Our starting design is a 94-residue minibinder that lays its strands and loops against a DUF551 domain-containing protein from a marine sediment metagenome.

The target reads: MTGWINSKALKPKEKQWVLVSNGRQVFIAEYFKYVDKFYLKDVEFKATHWMPLPKPPKMKKINPLHP

The binder starts as: DDLDRIPVDIDIVEPPPDPDEPNVRNFSVEATDKDGVTISTLARAEGDDLAIWMVSPKGHVLAAETDIEGLDLDAVIRYVRKYLHVEMIALENQ

Predicted complex (target, then binder):
Amino acid sequence: MTGWINSKALKPKEKQWVLVSNGRQVFIAEYFKYVDKFYLKDVEFKATHWMPLPKPPKMKKINPLHP
Amino acid sequence: DDLDRIPVDIDIVEPPPDPDEPNVRNFSVEATDKDGVTISTLARAEGDDLAIWMVSPKGHVLAAETDIEGLDLDAVIRYVRKYLHVEMIALENQ
Repeated sequence: MTGWINSKALKPKEKQWVLVSNGRQVFIAEYFKYVDKFYLKDVEFKATHWMPLPKPPKMKKINPLHP
Repeated sequence: DDLDRIPVDIDIVEPPPDPDEPNVRNFSVEATDKDGVTISTLARAEGDDLAIWMVSPKGHVLAAETDIEGLDLDAVIRYVRKYLHVEMIALENQ
């Protein structure tokens, strides 16, 4: 697991979806470059750190979404 | 099905697509259980590929990518409720 990126040191791309944290909680949020803010839908999340979403593993023929 | 009766409040938003990725649809899904624990989910659909990320407030992340035959949003919501959210809530409670 790679480390968290300080949001003051490096910014995501416009409209990039990332993991965000305030040191207590983790969510998935969208970054908006023009206002320099992370949003959970229509509410700003004050992220101290973020990281890129991990690359998901591919699922095989057996679909885990079917019981 | 009893799985459709799991007491999880689902809130879904499809934001406008990123102009750099016009064929990608993103769905932000928040599931909140009866105790107020919110699991944050992103579903990303591109063609026949569906990628899902779920994260708990403690930072437990599950990620999966699968092939689909056409996007049926109701089926995606049911699967998010059934497998990814229930599993994440169970992990959070360990």

The binder's Trp53 rests on the target's Leu53, Pro54 and Pro56, and its Val55 on Leu19, Val26, Phe27 and Ile28. Several binder residues gather around the target's Trp17, while the binder's Pro57 and Glu65 make backbone hydrogen bonds across the interface. Every structure and outcome here is computed, and none has been confirmed by experiment. Mutations are always in the binder, and each round builds on the best design so far, the parent.

We begin with arginine in place of Pro15, which touches the target's Trp17, and serine in place of Pro57, whose backbone bonds to the target's Val26. The variant is predicted to be a worse binder than the parent. Arg15 forms a salt bridge with the target's Glu30, but the Val26 bond disappears, perhaps because proline's ring held that loop in position.

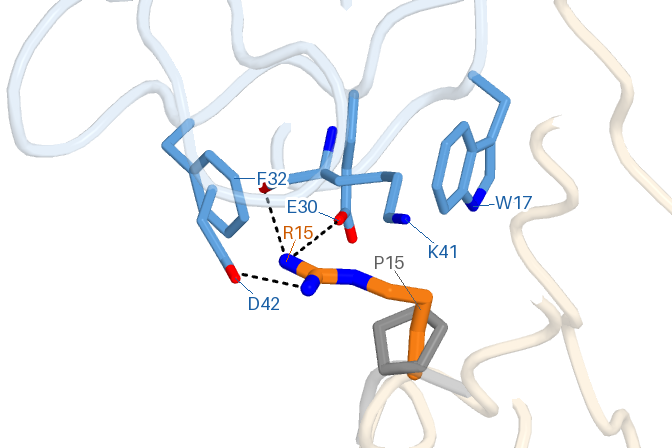
Arginine in place of Pro15 near the target's Trp17 and Glu30, with the old side chain gray, the new one orange and target residues blue. Here and below, any dashes link polar atoms that lie close in one sampled model; the text goes by what most predictions agree on, which may be fewer bonds.

Round two puts tyrosine in place of Ser28, against the target's Trp17, and glutamine in place of Tyr83, against its Leu65. Predicted affinity roughly matches the parent's, so the parent stays. Tyr28 also reaches the target's Ile28 and Lys41, but Gln83 loses contact and the binder's Ser40 drops a hydrogen bond. Gains and losses may cancel.

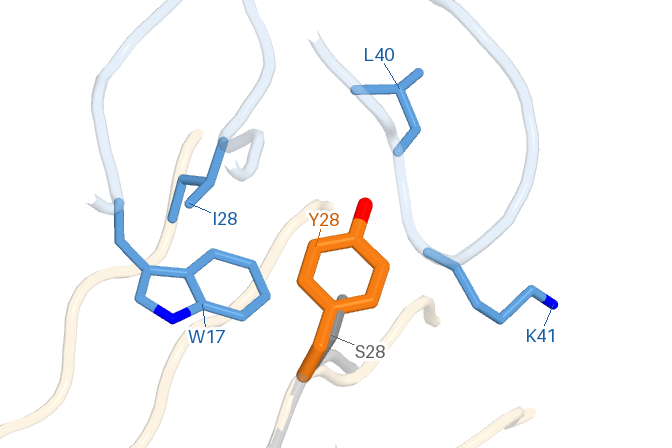
Tyrosine in place of Ser28, with the target's Trp17, Ile28 and Lys41.

Next come alanine in place of Asp11, isoleucine in place of Asp18 and arginine in place of Tyr79, giving up residues that meet the target's Lys41, Lys15 and Leu65, respectively. The computed effect is strongly affinity-reducing. No reliable arrangement of the complex emerges. Removing Asp11's salt bridge to Lys41 is one possible cause.

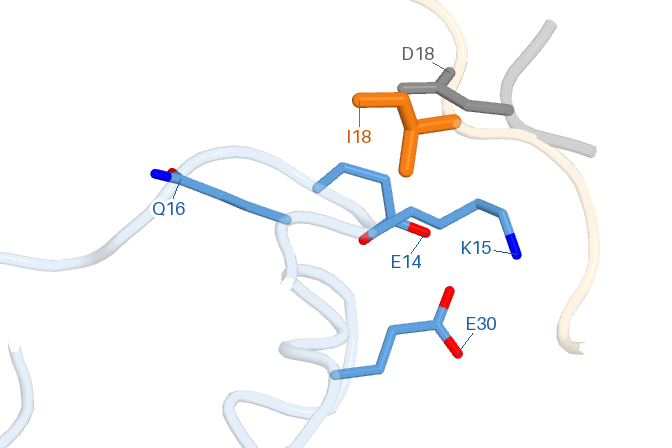
Isoleucine in place of Asp18, overlaid on the parent's pose near the target's Lys15.

Round four tries threonine in place of Asp11, the partner of the target's Lys41, alanine in place of Pro17, which grazes its Lys15, and aspartate in place of Ser28, on its Trp17. Modelled binding deteriorates sharply, and the binder's placement is uncertain. Again the Lys41 partner is gone, and a charge against tryptophan's ring may also be costly.

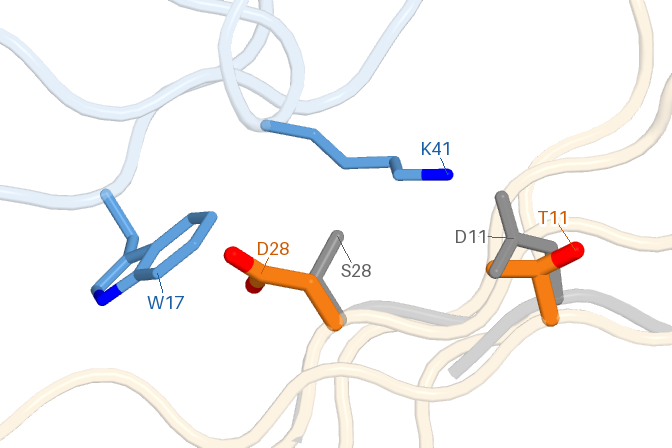
Aspartate in place of Ser28 and threonine in place of Asp11, overlaid on the parent's pose by the target's Trp17 and Lys41.

Now we take serine in place of Asp1, which has no steady contact, glycine in place of Asp18, against the target's Lys15, and valine in place of Thr66, which brushes its Met59. This is predicted to be a better binder, and it becomes the parent. Val66 packs against the target's Ile62, plausibly a better match for a nonpolar side chain. The binder's Pro19 now meets the target's Glu14, perhaps because glycine lets the loop settle.

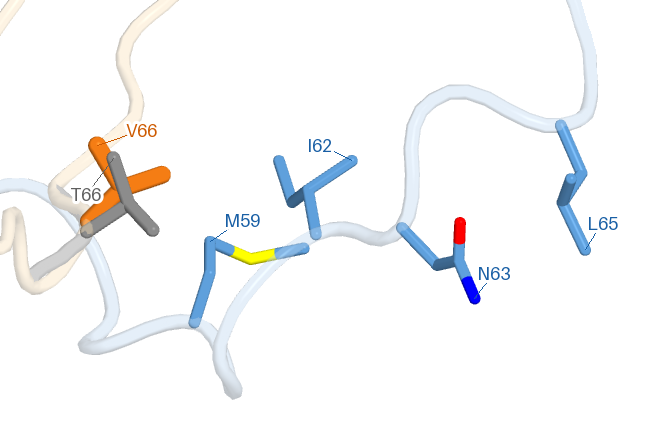
Valine in place of Thr66, with the target's Met59 and Ile62.

Round six pairs arginine in place of Pro15, on the target's Trp17, with glutamine in place of Tyr83, now on its Ile62. Predicted affinity increases, and both mutations carry forward. Gln83 has no lasting contact, while Arg15 keeps Trp17 and bridges to the target's Glu30, despite the like charge of nearby Lys15. That bridge may help here, where the binder retains Pro57.

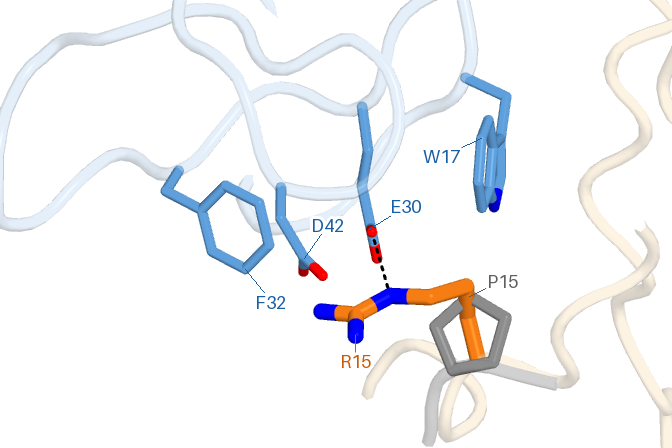
Arginine in place of Pro15, with the target's Trp17, Glu30 and Phe32.

Then comes glutamate in place of Arg15, the partner of the target's Glu30, with leucine in place of Met54, which has no steady contact. The prediction marks this as strongly affinity-reducing. Glu15 still touches the target's Trp17 but brings negative charge beside Glu30, so repulsion is a likely contributor.

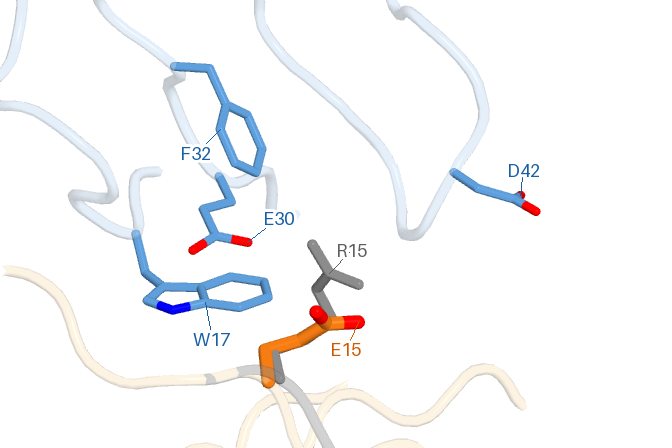
Glutamate in place of Arg15, near the target's Trp17 and Glu30.

Round eight has methionine in place of both Trp53 and Val61. The tryptophan covers the target's Leu53, Pro54 and Pro56 and hydrogen-bonds to the Pro54 backbone, while the valine skims Leu19 and Pro54. Computed binding falls far below the parent's, with no dependable pose. Methionine offers neither a flat ring nor a side-chain hydrogen bond donor, which probably matters here.

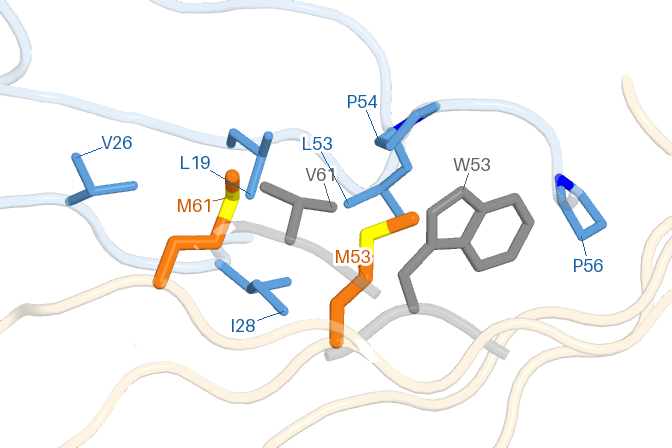
Methionine in place of Trp53 and Val61, overlaid on the parent's pose near the target's Leu19, Leu53, Pro54 and Pro56.

Round nine restores proline in place of Arg15, which bridges to the target's Glu30, and threonine in place of Val66, lightly touching its Met59, Lys60 and Ile62. We get a worse predicted binder. The bridge goes, Thr66 loses contact, and the binder's Glu65 loses its backbone bond to the target's Pro57. At least one of the replaced residues seems to be useful.

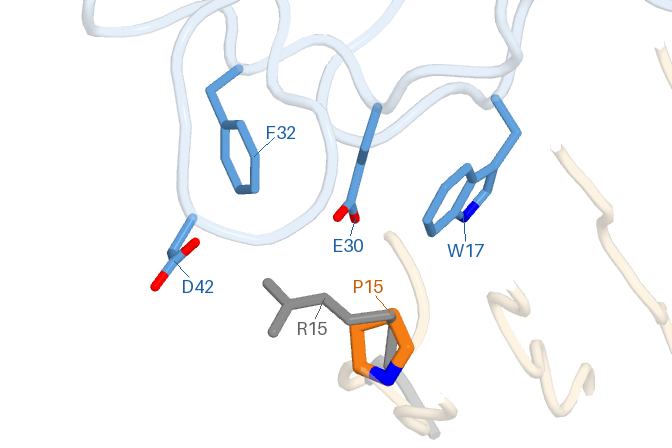
Proline in place of Arg15, with the target's Trp17 and Glu30.

Next we have histidine in place of Arg15, on the target's Trp17 and Glu30, lysine in place of Glu69, which grazes its Lys61, and valine in place of Lys82, without a steady partner. Expected affinity is about level, and the parent stays. His15 keeps only Trp17, and the other two make no lasting contact. Apparently the Glu30 bridge is not indispensable.

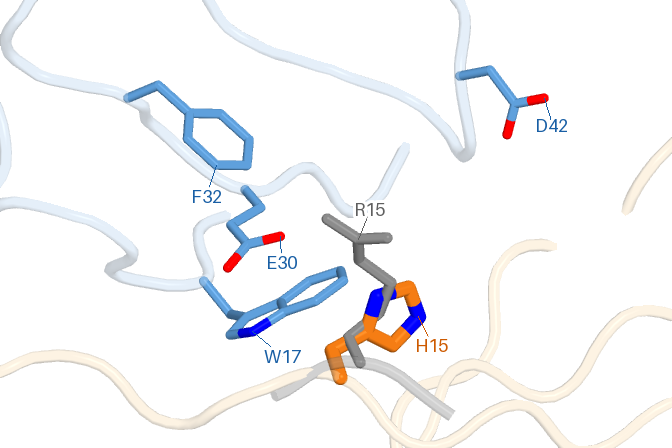
Histidine in place of Arg15, beside the target's Trp17 and Glu30.

Round eleven brings tryptophan in place of Asp20, which brushes the target's Lys13, isoleucine in place of Val55, in the patch around its Val26, and leucine in place of Asp67, which bridges to its Lys58 and touches Lys61. The modelled effect is heavily affinity-reducing. Trp20 packs on Lys13 and Ile55 keeps valine's partners, but the bridge goes, as do backbone bonds to the target's Val26 and Pro57. Isoleucine's extra bulk may push the chains apart.

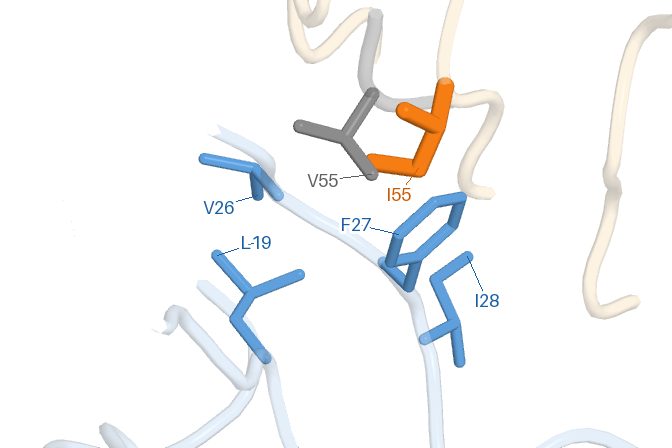
Isoleucine in place of Val55, with the target's Leu19, Val26, Phe27 and Ile28.

We continue with phenylalanine in place of Arg15, methionine in place of Val55 and asparagine in place of Asp67. The old residues meet the target's Glu30, its Val26 patch and its Lys58, respectively. Predicted binding deteriorates greatly, and no convincing complex forms. Crowding at position 55 could again contribute, as could the lost charges.

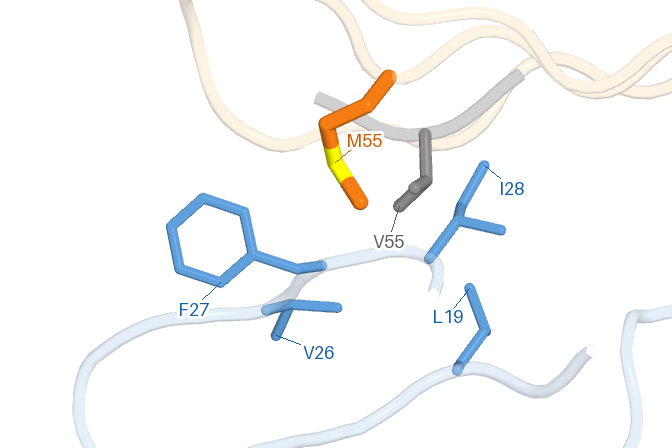
Methionine in place of Val55, overlaid on the parent's pose by the target's Leu19, Val26, Phe27 and Ile28.

Round thirteen uses methionine in place of Asn26, on the target's Trp17, and leucine in place of Asp67, by its Lys58 and Lys61. The variant is expected to bind worse than the parent. Trp17 and Lys61 remain in contact, but leucine cannot bridge to Lys58. An acid probably suits these lysines better, although round ten lost that bridge without an evident net cost.

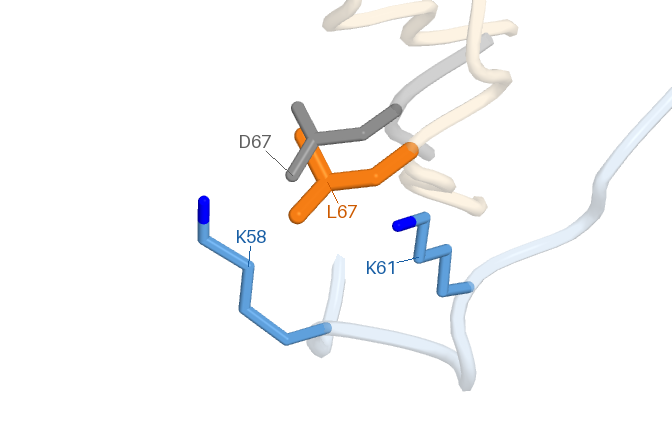
Leucine in place of Asp67, with the target's Lys58 and Lys61.

Now consider threonine in place of Asp9 and asparagine in place of Glu87, neither of which steadily touches the target. Predicted affinity rises, giving us a new parent. The new residues make no steady contact either, so the contacts offer no direct explanation. Elsewhere, the binder's Asn26 gains a hydrogen bond to the target's Trp17, and its Pro19 meets the target's Lys15.

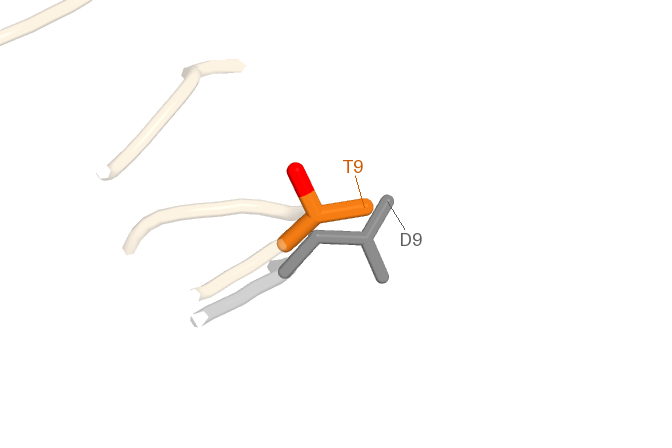
Threonine in place of Asp9, with no target residue near enough to draw.

Round fifteen combines tryptophan in place of Ser56, which skims the target's Val26, tyrosine in place of Ala64, which skims its Pro56, Pro57 and Met59, and aspartate in place of Val66, on its Ile62. The set is computed to be strongly affinity-reducing. Trp56 adds little contact, Tyr64 and Asp66 both meet Met59, and the newly gained contacts vanish. A charge probably fits this nonpolar stretch poorly.

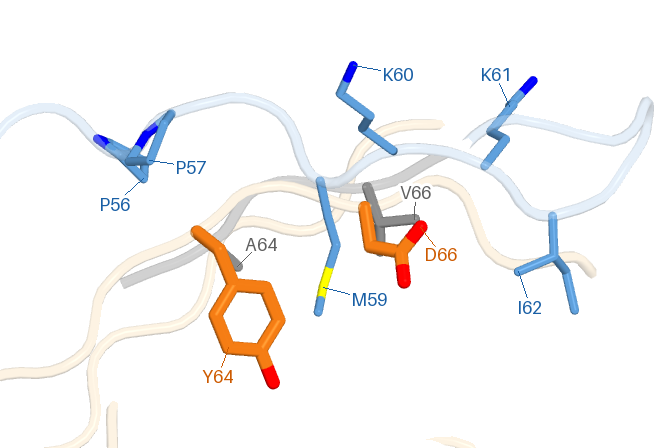
Tyrosine in place of Ala64 and aspartate in place of Val66, near the target's Met59 and Ile62.

Then we try glutamine in place of Arg15, on the target's Trp17 and Glu30, and phenylalanine in place of Gly18, just touching its Lys15. Modelled binding drops steeply. Gln15 keeps only Trp17. Phe18 packs against Lys15, but the binder's Pro16 and Pro19 lose their hold on that lysine, suggesting that bulk displaces the loop.

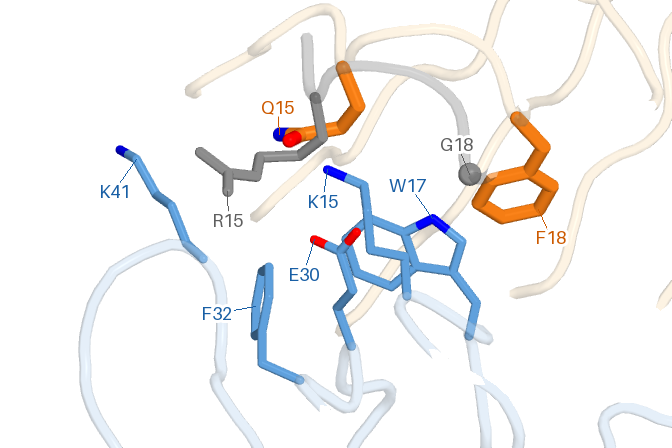
Glutamine in place of Arg15 and phenylalanine in place of Gly18, with the target's Lys15, Trp17 and Glu30.

Round seventeen sets glutamate in place of Pro17, grazing the target's Lys15, and methionine in place of Pro57, backbone-bonded to its Val26. This is a far worse predicted binder, with no trustworthy placement. Both loops lose a proline and may become too flexible.

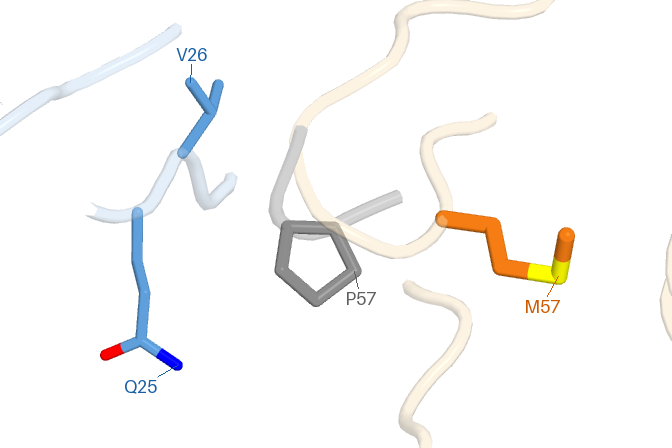
Methionine in place of Pro57, overlaid on the parent's pose beside the target's Gln25 and Val26.

Next are serine in place of Ala51, which brushes the target's Pro56, and leucine in place of Ala63, which packs against it. Expected affinity decreases sharply, and the pose is unresolved. There may simply be no room for leucine.

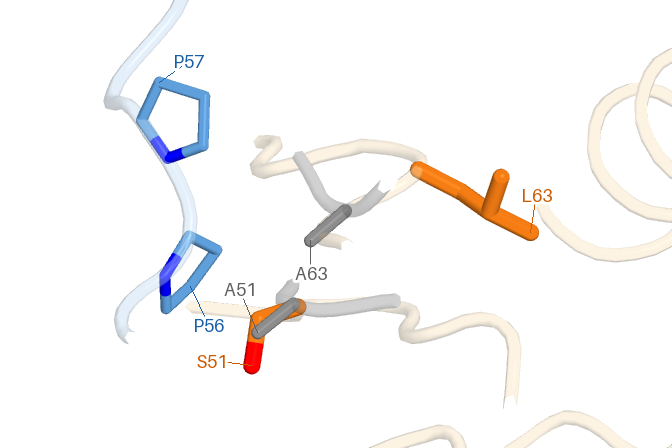
Leucine in place of Ala63 and serine in place of Ala51, overlaid on the parent's pose near the target's Pro56 and Pro57.

Round nineteen gives us lysine in place of Pro17, close to the target's Lys15, and valine in place of Tyr79, on its Ile62. The pair is predicted to be strongly affinity-reducing. Lys17 only grazes Lys15, Val79 loses contact, and hydrogen bonds to the target's Lys15 and Trp17 disappear. A looser loop and the shorter reach of valine could each contribute.

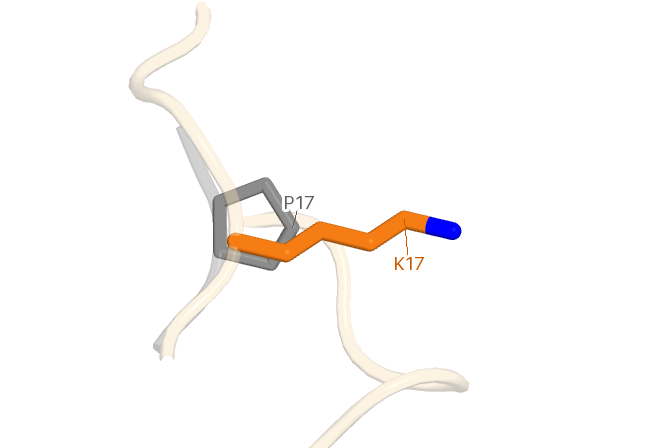
Lysine in place of Pro17, with no target residue close enough to show.

The best design is therefore the one from round fourteen, carrying Ser1, Thr9, Arg15, Gly18, Val66, Gln83 and Asn87. It is predicted to bind far better than the start, with a confidently modelled interface.

Its sequence is: SDLDRIPVTIDIVERPPGPDEPNVRNFSVEATDKDGVTISTLARAEGDDLAIWMVSPKGHVLAAEVDIEGLDLDAVIRYVRKQLHVNMIALENQ

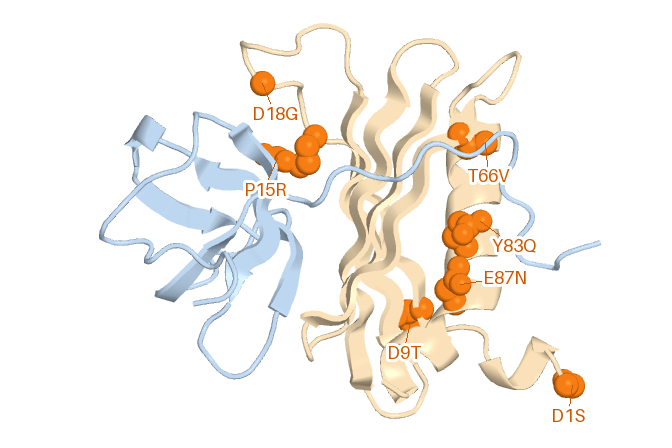
The whole final complex, with the target pale blue, the binder pale orange and side chains that differ from the start as orange spheres.

So what does this target want? Mutations always came in groups, so each preference is an inference. The predictions favor a close-fitting core: the binder's Trp53 over the target's Leu53, Pro54 and Pro56, compact Val55 against its Leu19, Val26 and Ile28, and small Ala63 against its Pro56. They favor nonpolar contact with the target's Ile62 from Val66 and Tyr79, and keeping the backbone bonds from the binder's Pro57 and Glu65.

Around that core, they favor acids at binder positions 11 and 67, facing the target's Lys41 and Lys58. Near the target's Trp17 and Lys15, they favor Asn26 and a binder loop with arginine or perhaps histidine at 15, proline at 17 and glycine at 18. They disfavor acids at binder positions 15 and 66, extra bulk at 18, 55 and 63, and replacing the prolines at 17 and 57.